The binder covers a mostly helical surface of the self-protective colicin-like immunity protein from Lysinibacillus, where acidic side chains lie among exposed aromatic and aliphatic ones.

Target sequence: MINGQNVTSIIEKMKKLHINDPSITIYWDQLILEFNDVNDTIRFLDDCTEEEIGWLSSVFDDLAFKFQSKEYAECLKRLDEKYPDNVLSNLVELAESCID

The binder is a nanobody (VHH) that starts as: QWQLVESGGGLVQAGGSLRLSCTASGFDIIFFHMGWYRQTAGNEREWVAAIAFAGNTKYADSVKGRFTISRDNAKNTVYLQMNSLKPEDTAVYYCAARDKRRFGLGRDYDYWGQGTPVTVSS

Structure prediction before any mutation:
């Protein structure tokens, strides 16, 4: 089960950092660890708001490498269709290339 | 000012091993996914292996079980351990880096090395 309060807390901390701040890698690691199961992750992401997906997309590439899953790639494709302003097409392409 | 420099290539007998290194200067690989590609004369570059920021790896089917990619962020270096080499592995091997912070710009890899030749004799 994904801890939604922990995810929200991490996002709030990321919002306070400049993208080139090396501390961003700490929060990337924490998000990647939280998303430990592909099926739980898909369920969680499908219920996220547009804003939440925008912030979480910073680790969608890492999750593509972690899961190497067709179902995960399909989830990103649904999110790209649902929230086109987040511009996820390159991440969908990456996730498709990572399928094992 | 950025640079990727590959080393460790050379001539080896079939069944042998080589370890390739790729050291970055001018940027810190901690923000990057890293990869190895190879190219034979007259062909397009072929992806070989990748290692993500968090250490997850993926390999081309042709090298699975024989090659291992690893990274040492403290040394700003990525490695490709190549075991059980075959003549078909003969190629120029290239290191590549993709900036995780700029991935949404839709580009392939941001930085490329100049290559290190590997020859596997039968």
């Amino acid at each position: 089960m994904i801890n939604g309060q922990n995810v929200t807390s991490i996002i709030e901390k990321m919002k306070k950092l400049h993208i080139n701040d090396p501390s961003i890698t700490i929060y990337w690691d924490q998000l990647i660890l939280e998303f430990n199961d592909v099926n739980d992750t898909i369920r969680f992401l499908d219920d996220c708001t547009e804003e939440e997906i925008g912030w979480l997309s910073s680790v969608f590439d890492d999750l593509a490498f972690k899961f190497q899953s067709k179902e995960y790639a399909e989830c990103l494709k649904r999110l790209d269709e649902k929230y086109p302003d987040n511009v996820l097409s390159n991440l969908v392409e990456l996730a498709e290339s990572c399928i094992d | 000012q950025w640079q990727l420099v590959e080393s460790g290539g050379g001539l080896v007998q079939a069944g042998g091993s080589l370890r390739l290194s790729c050291t970055a200067s001018g940027f810190d690989i901690i923000f990057f996914h890293m990869g190895w590609y190879r190219q034979t004369a007259g062909n397009e570059r072929e992806w070989v292996a990748a290692i993500a920021f968090a250490g997850n790896t993926k390999y081309a089917d042709s090298v699975k079980g024989r090659f291992t990619i690893s990274r040492d962020n403290a040394k700003n270096t990525v490695y490709l351990q190549m075991n059980s080499l075959k003549p078909e592995d003969t190629a120029v091997y290239y290191c590549a880096a993709r900036d995780k912070r700029r991935f949404g710009l839709g580009r392939d890899y941001d930085y490329w090395g100049q290559g290190t030749p590997v020859t596997v004799s039968s």

All structures and binding effects here are computed, and only experiments could confirm them. Each mutant is made from the template, the best design so far, and compared with it. Binder residues are given by position, counted sequentially along the chain, while labels such as F65 always denote target residues.

## Mutant 1

The A at position 54 in CDR2 grazes I32 and D62. The K at position 100 in CDR3 lies against W28, hydrogen bonds to the S58 backbone and forms salt bridges with D61 and D62. What follows from A to T at position 54 with K to N at position 100?

Predicted binding is greatly reduced, and no reliable pose emerges. Losing the salt bridges is a likely cause, though the two changes are not separated.

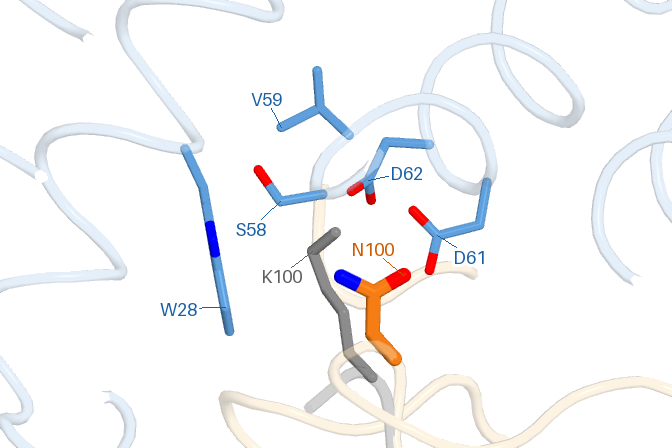
K to N at position 100, laid onto the template's pose near W28, D61 and D62, with the old side chain gray, the new one orange and target residues blue. The close-ups each come from a single predicted structure, whose polar contacts are dashed; the text follows the consensus of the predictions, so the two can differ.

## Mutant 2

In CDR2, the backbone at position 57 hydrogen bonds to Q68, and the K at position 58 touches C98. How does T to S at position 57 fare alongside K to E at position 58?

This mutant scores far below the template and cannot be placed with confidence. The new negative charge may be repelled by nearby D100, but either change could be responsible.

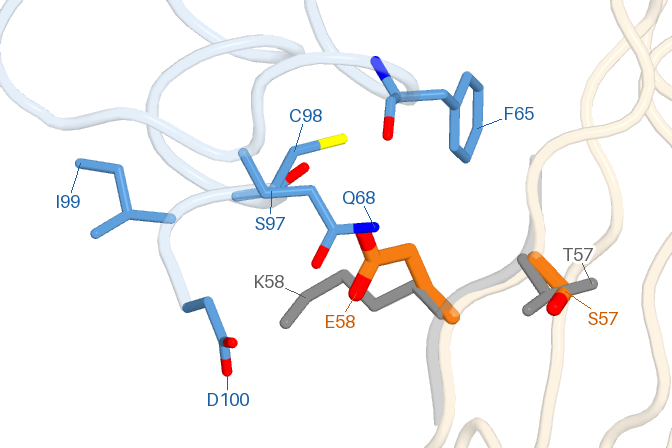
T to S at position 57 and K to E at position 58, laid onto the template's pose near Q68, C98 and D100.

## Mutant 3

The A at position 52 rests on F65, and the K at position 58 on C98. What comes of A to S at position 52 plus K to R at position 58?

The pair is predicted to be deleterious. The S still meets F65 and the R reaches F65, Q68 and C98, but the F at position 103 loses N90. These contacts do not clearly explain the decline.

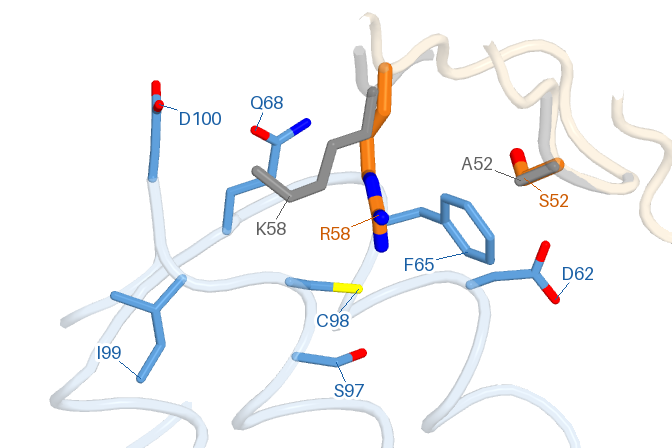
A to S at position 52 and K to R at position 58, with F65, Q68 and C98.

## Mutant 4

What does K to R at position 58 do alone, replacing the side chain that touches C98?

It comes out far behind in the prediction, with no dependable pose. The charge is conserved, so the bulkier tip may fit this template poorly, but there are no contacts to confirm that.

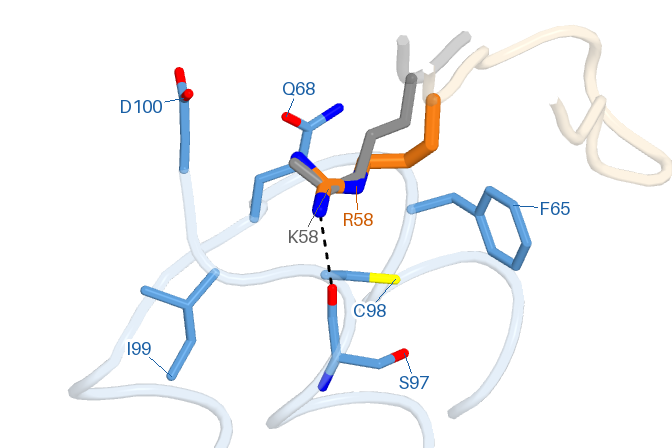
K to R at position 58, near F65, Q68 and C98.

## Mutant 5

The H at position 33 in CDR1 hydrogen bonds to D61 and lies against D61 and F65, while the A at position 54 brushes I32 and D62. What is the effect of H to Y at position 33 with A to Y at position 54?

The result is a much poorer predicted binder whose placement is uncertain. Either larger ring could crowd the interface.

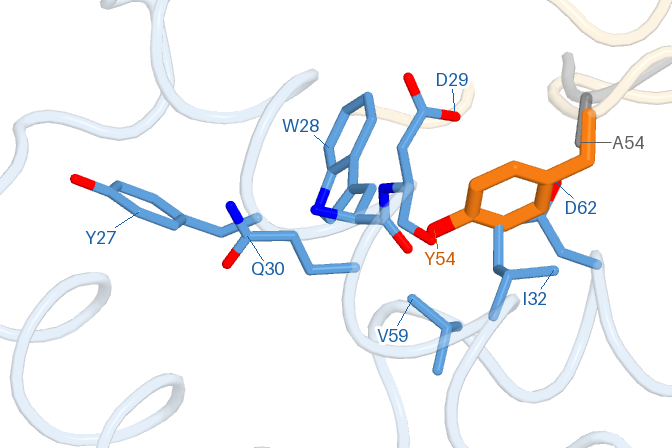
A to Y at position 54, laid onto the template's pose near W28, I32 and D62.

## Mutant 6

The F at position 53 in CDR2 spreads over T25, W28, D29, I32 and D62. How does F to R at position 53 compare?

Predicted binding is reduced. The R keeps T25 and W28, hydrogen bonds to the T25 backbone and forms a salt bridge with D29, but gives up I32 and D62. Positions 33, 56 and 57 also lose contacts, to D61, K66 and Q68 respectively. The new bonds apparently do not repay these losses.

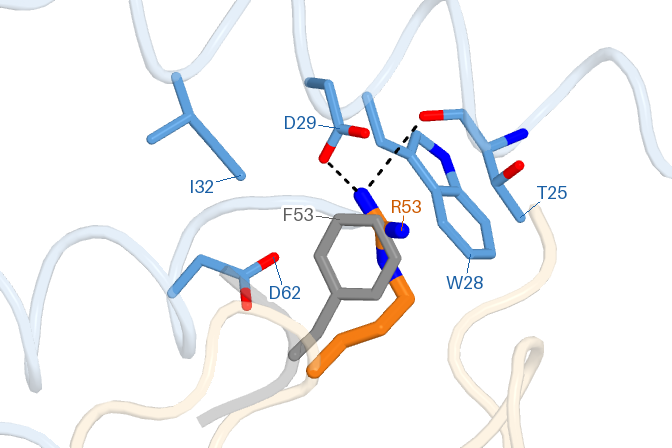
F to R at position 53, with T25, W28, D29 and I32.

## Mutant 7

The K at position 58 meets C98, and the K at position 100 engages W28, S58, D61 and D62. What happens with K to L at position 58 and K to M at position 100?

Together they are predicted to be strongly deleterious, leaving no trustworthy pose. M is about as long as K but cannot form salt bridges, which suggests that charge matters here, although the L may contribute.

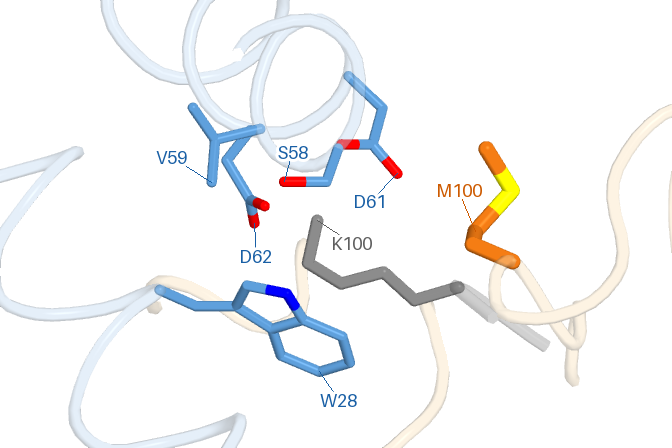
K to M at position 100, laid onto the template's pose near W28, D61 and D62.

## Mutant 8

The F at position 53 covers the patch around W28, and the K at position 100 pairs with D61 and D62. Where do F to K at position 53 and K to A at position 100 lead?

The mutant scores below the template. The A only skims D61, while the new K takes over the contacts with W28, the S58 backbone, D61 and D62. CDR1 contacts rearrange, and position 101 loses W28. The acidic site seems to accept a cation from either loop, but the ring's packing is sacrificed.

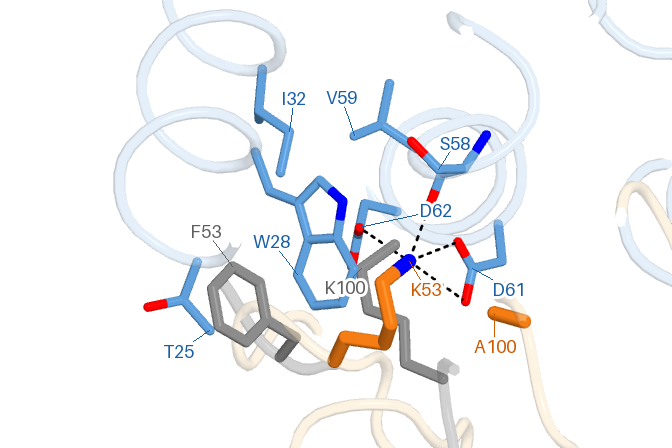
F to K at position 53 and K to A at position 100, with W28, S58, D61 and D62.

## Mutant 9

The H at position 33 bonds to D61 and touches F65, and the F at position 53 spans T25, W28, D29, I32 and D62. What if they trade identities, H to F at position 33 and F to H at position 53?

Predicted binding is improved, and this mutant becomes the template. The new F contacts D61, F65 and now L94. The new H lies on T25 and W28 and hydrogen bonds to D29 and, through its backbone, D62. The pose shifts, moving the F at position 31 from T25 and W28 toward N20 and D21. Fuller hydrophobic packing may help, but neither change can be credited alone.

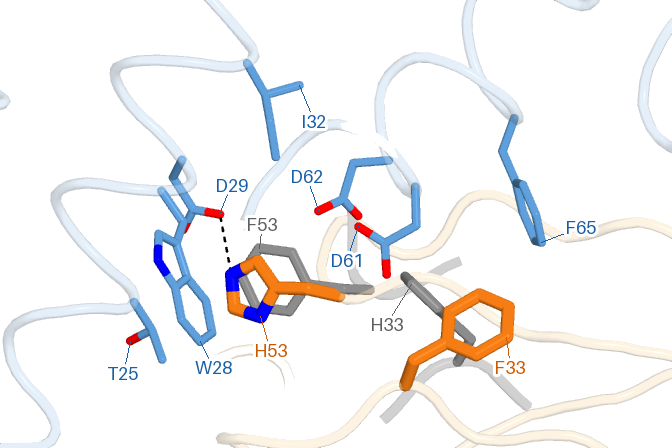
H to F at position 33 and F to H at position 53, with W28, D29, D61, D62 and F65.

## Mutant 10

The F at position 31 now lies along N20, D21, P22 and I24, and the K at position 100 still pairs with D61 and D62. How do F to Y at position 31 and K to S at position 100 perform?

They come out far behind in the prediction. The Y bonds to the N20 backbone and touches P22, I24, T25 and W28. The S keeps W28 and hydrogen bonds to S58 and D61, but these neutral contacts probably cannot replace the salt bridges. The part played by the Y is unresolved.

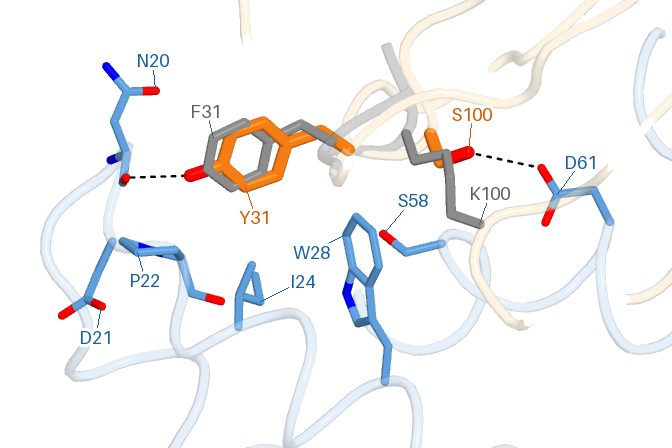
F to Y at position 31 and K to S at position 100, with N20, P22, W28, S58 and D61.

## Mutant 11

The F at position 33 contacts D61, F65 and L94, and the A at position 50 also meets F65. What results from F to Y at position 33 with A to M at position 50?

This is a poorer predicted binder. The Y keeps D61 and L94 but loses F65, while the M touches F65 and L94. The two enlarged side chains may compete for the same space.

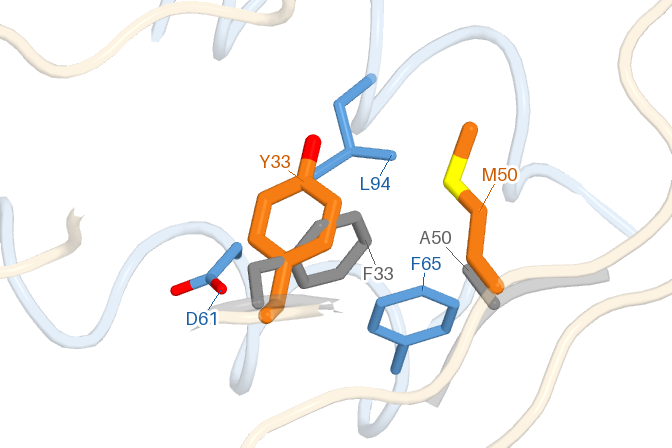
F to Y at position 33 and A to M at position 50, with D61, F65 and L94.

## Mutant 12

In the current template, the K at position 58 rests against F65 and C98. What does K to R at position 58 do here?

It is predicted to be beneficial and joins the template. The R keeps both contacts and adds hydrogen bonds to the backbones of S97 and C98. The same change scores far below the starting design in mutant 4, so the shifted pose may be what lets its guanidinium group reach these partners.

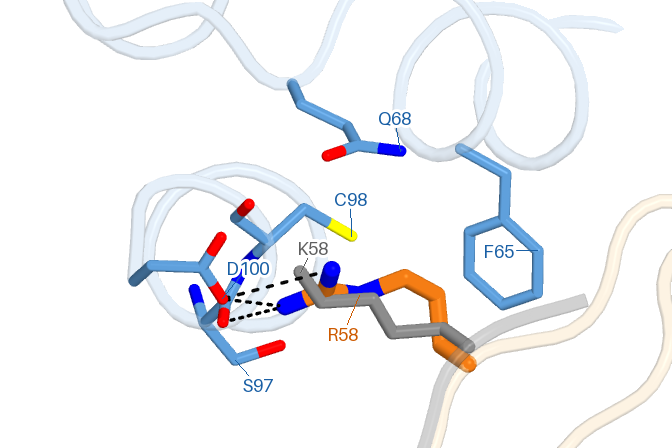
K to R at position 58, with F65, S97 and C98.

## Mutant 13

The H at position 53 touches T25, W28 and D29, with hydrogen bonds to T25, D29 and D62. The L at position 105 in CDR3 meets S58 and L91. What follows from H to F at position 53 and L to W at position 105?

The mutant comes out ahead in the prediction, and both changes are carried forward. The restored F covers T25, W28, D29 and I32 and keeps the backbone bond to D62, while the W has no lasting target contact. Regaining I32 is a plausible reason, though an indirect effect of the W cannot be excluded.

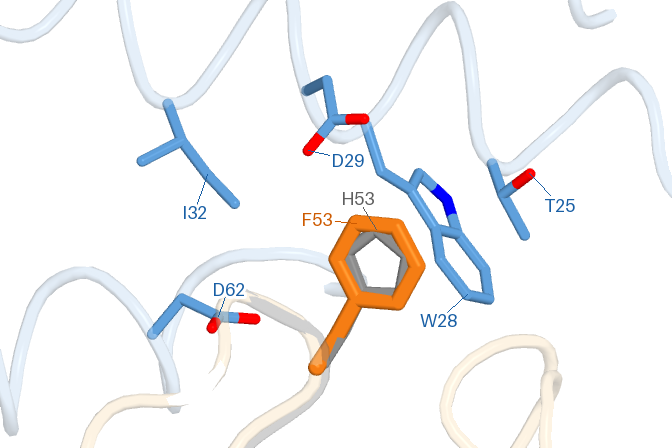
H to F at position 53, with T25, W28, D29, I32 and D62.

## Mutant 14

The A at position 52 sits against D62 and F65, and the D at position 108 just reaches N90. How does A to T at position 52 fare with D to E at position 108?

Predicted binding is reduced. The T gains a hydrogen bond to D62, but the backbones at positions 53 and 54 lose theirs, and the E remains peripheral. The branched T may displace the loop from D62.

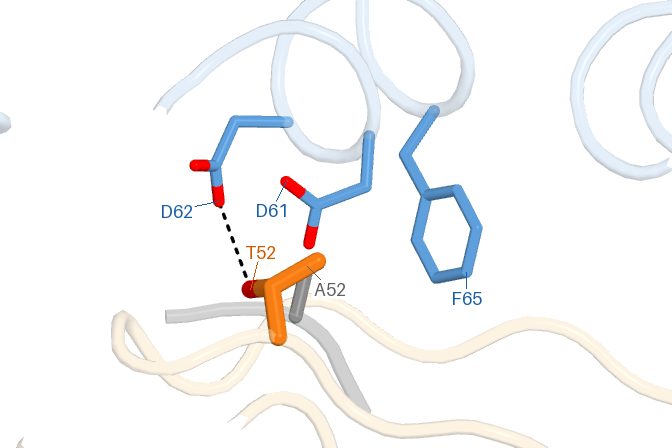
A to T at position 52, with D61, D62 and F65.

## Mutant 15

The I at position 51 in CDR2 makes only glancing contact with F65. What is the effect of I to P at position 51?

The change is predicted to be highly deleterious. The P makes no stable contact and the pose shifts, so that position 52 loses D62 and F65 and position 53 loses its backbone bond to D62. P restricts the backbone and lacks an amide hydrogen, so it probably distorts the support for this loop.

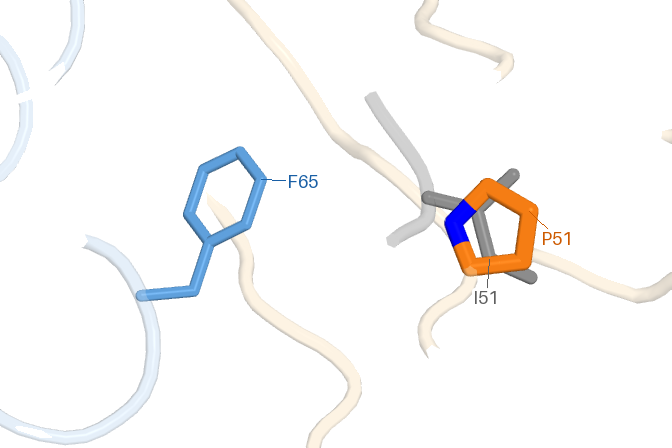
I to P at position 51, with F65.

## Mutant 16

The R at position 102 in CDR3 has no persistent contact with the target. How does R to N at position 102 compare?

It scores below the template. The N merely grazes S57, and the contacts do not explain the result.

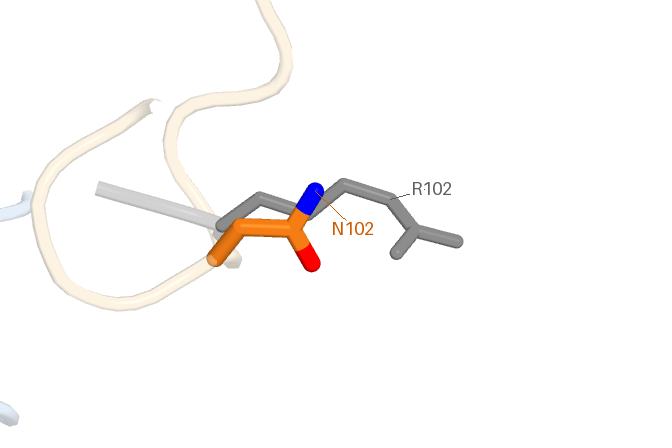
R to N at position 102, with no target residue close enough to draw.

## Mutant 17

The R at position 101 lies on W28 and hydrogen bonds to N20 and the I19 backbone, while the G at position 106 brushes V87. What comes of R to A at position 101 with G to S at position 106?

Predicted binding is sharply reduced, and no convincing pose is found. A is presumably too short to replace those contacts, and losing G could also restrict the shape of CDR3.

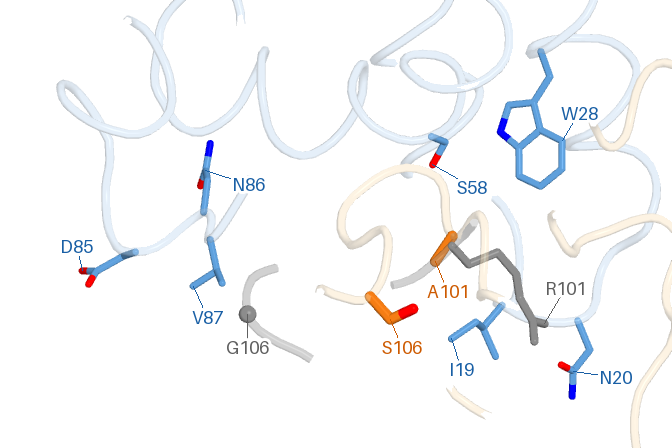
R to A at position 101 and G to S at position 106, laid onto the template's pose near I19, N20, W28 and V87.

## Mutant 18

In this template, the R at position 58 touches F65 and C98, hydrogen bonds to Q68 and forms a salt bridge with D100. What does R to T at position 58 do?

It gives a far poorer predicted binder. The T retains F65 and C98 but loses Q68 and D100, suggesting that reach and positive charge matter beyond packing alone.

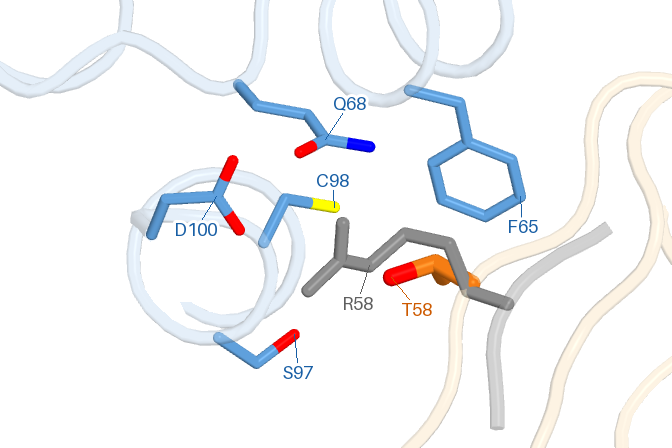
R to T at position 58, with F65, Q68, C98 and D100.

## What the predictions favor

The best design overall is mutant 13: QWQLVESGGGLVQAGGSLRLSCTASGFDIIFFFMGWYRQTAGNEREWVAAIAFAGNTRYADSVKGRFTISRDNAKNTVYLQMNSLKPEDTAVYYCAARDKRRFGWGRDYDYWGQGTPVTVSS

It carries H to F at position 33, K to R at position 58 and L to W at position 105, with position 53 back to its original F. It scores far above the starting design, and its interface is predicted with confidence.

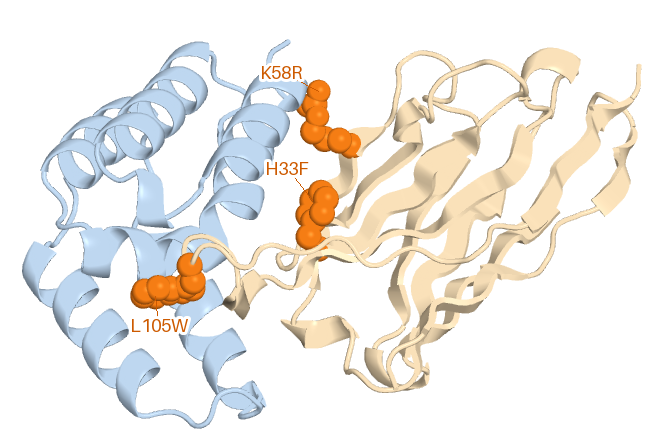
The final complex, with the target pale blue, the binder pale orange and side chains that differ from the start as orange spheres.

The predictions favor a binder that places a positive charge against D61 and D62 and aromatic rings on the neighboring patches. That means K at position 100, F at position 33 against F65 and L94, and F at position 53 across W28 and I32, where H also appears workable. Long cationic side chains hold the edges: R at position 101 by I19, N20 and W28, and R at position 58 by Q68, C98 and D100. The latter helps only after the pose has shifted, so a rejected change can deserve another try on a new template.

The predictions also favor small residues at positions 50, 52 and 54, which seem to let CDR2 lie close to D62 and F65, although that evidence comes from paired changes. They disfavor removing the charge at position 100 or 101, cations at position 53, short or acidic side chains at position 58, and P at position 51.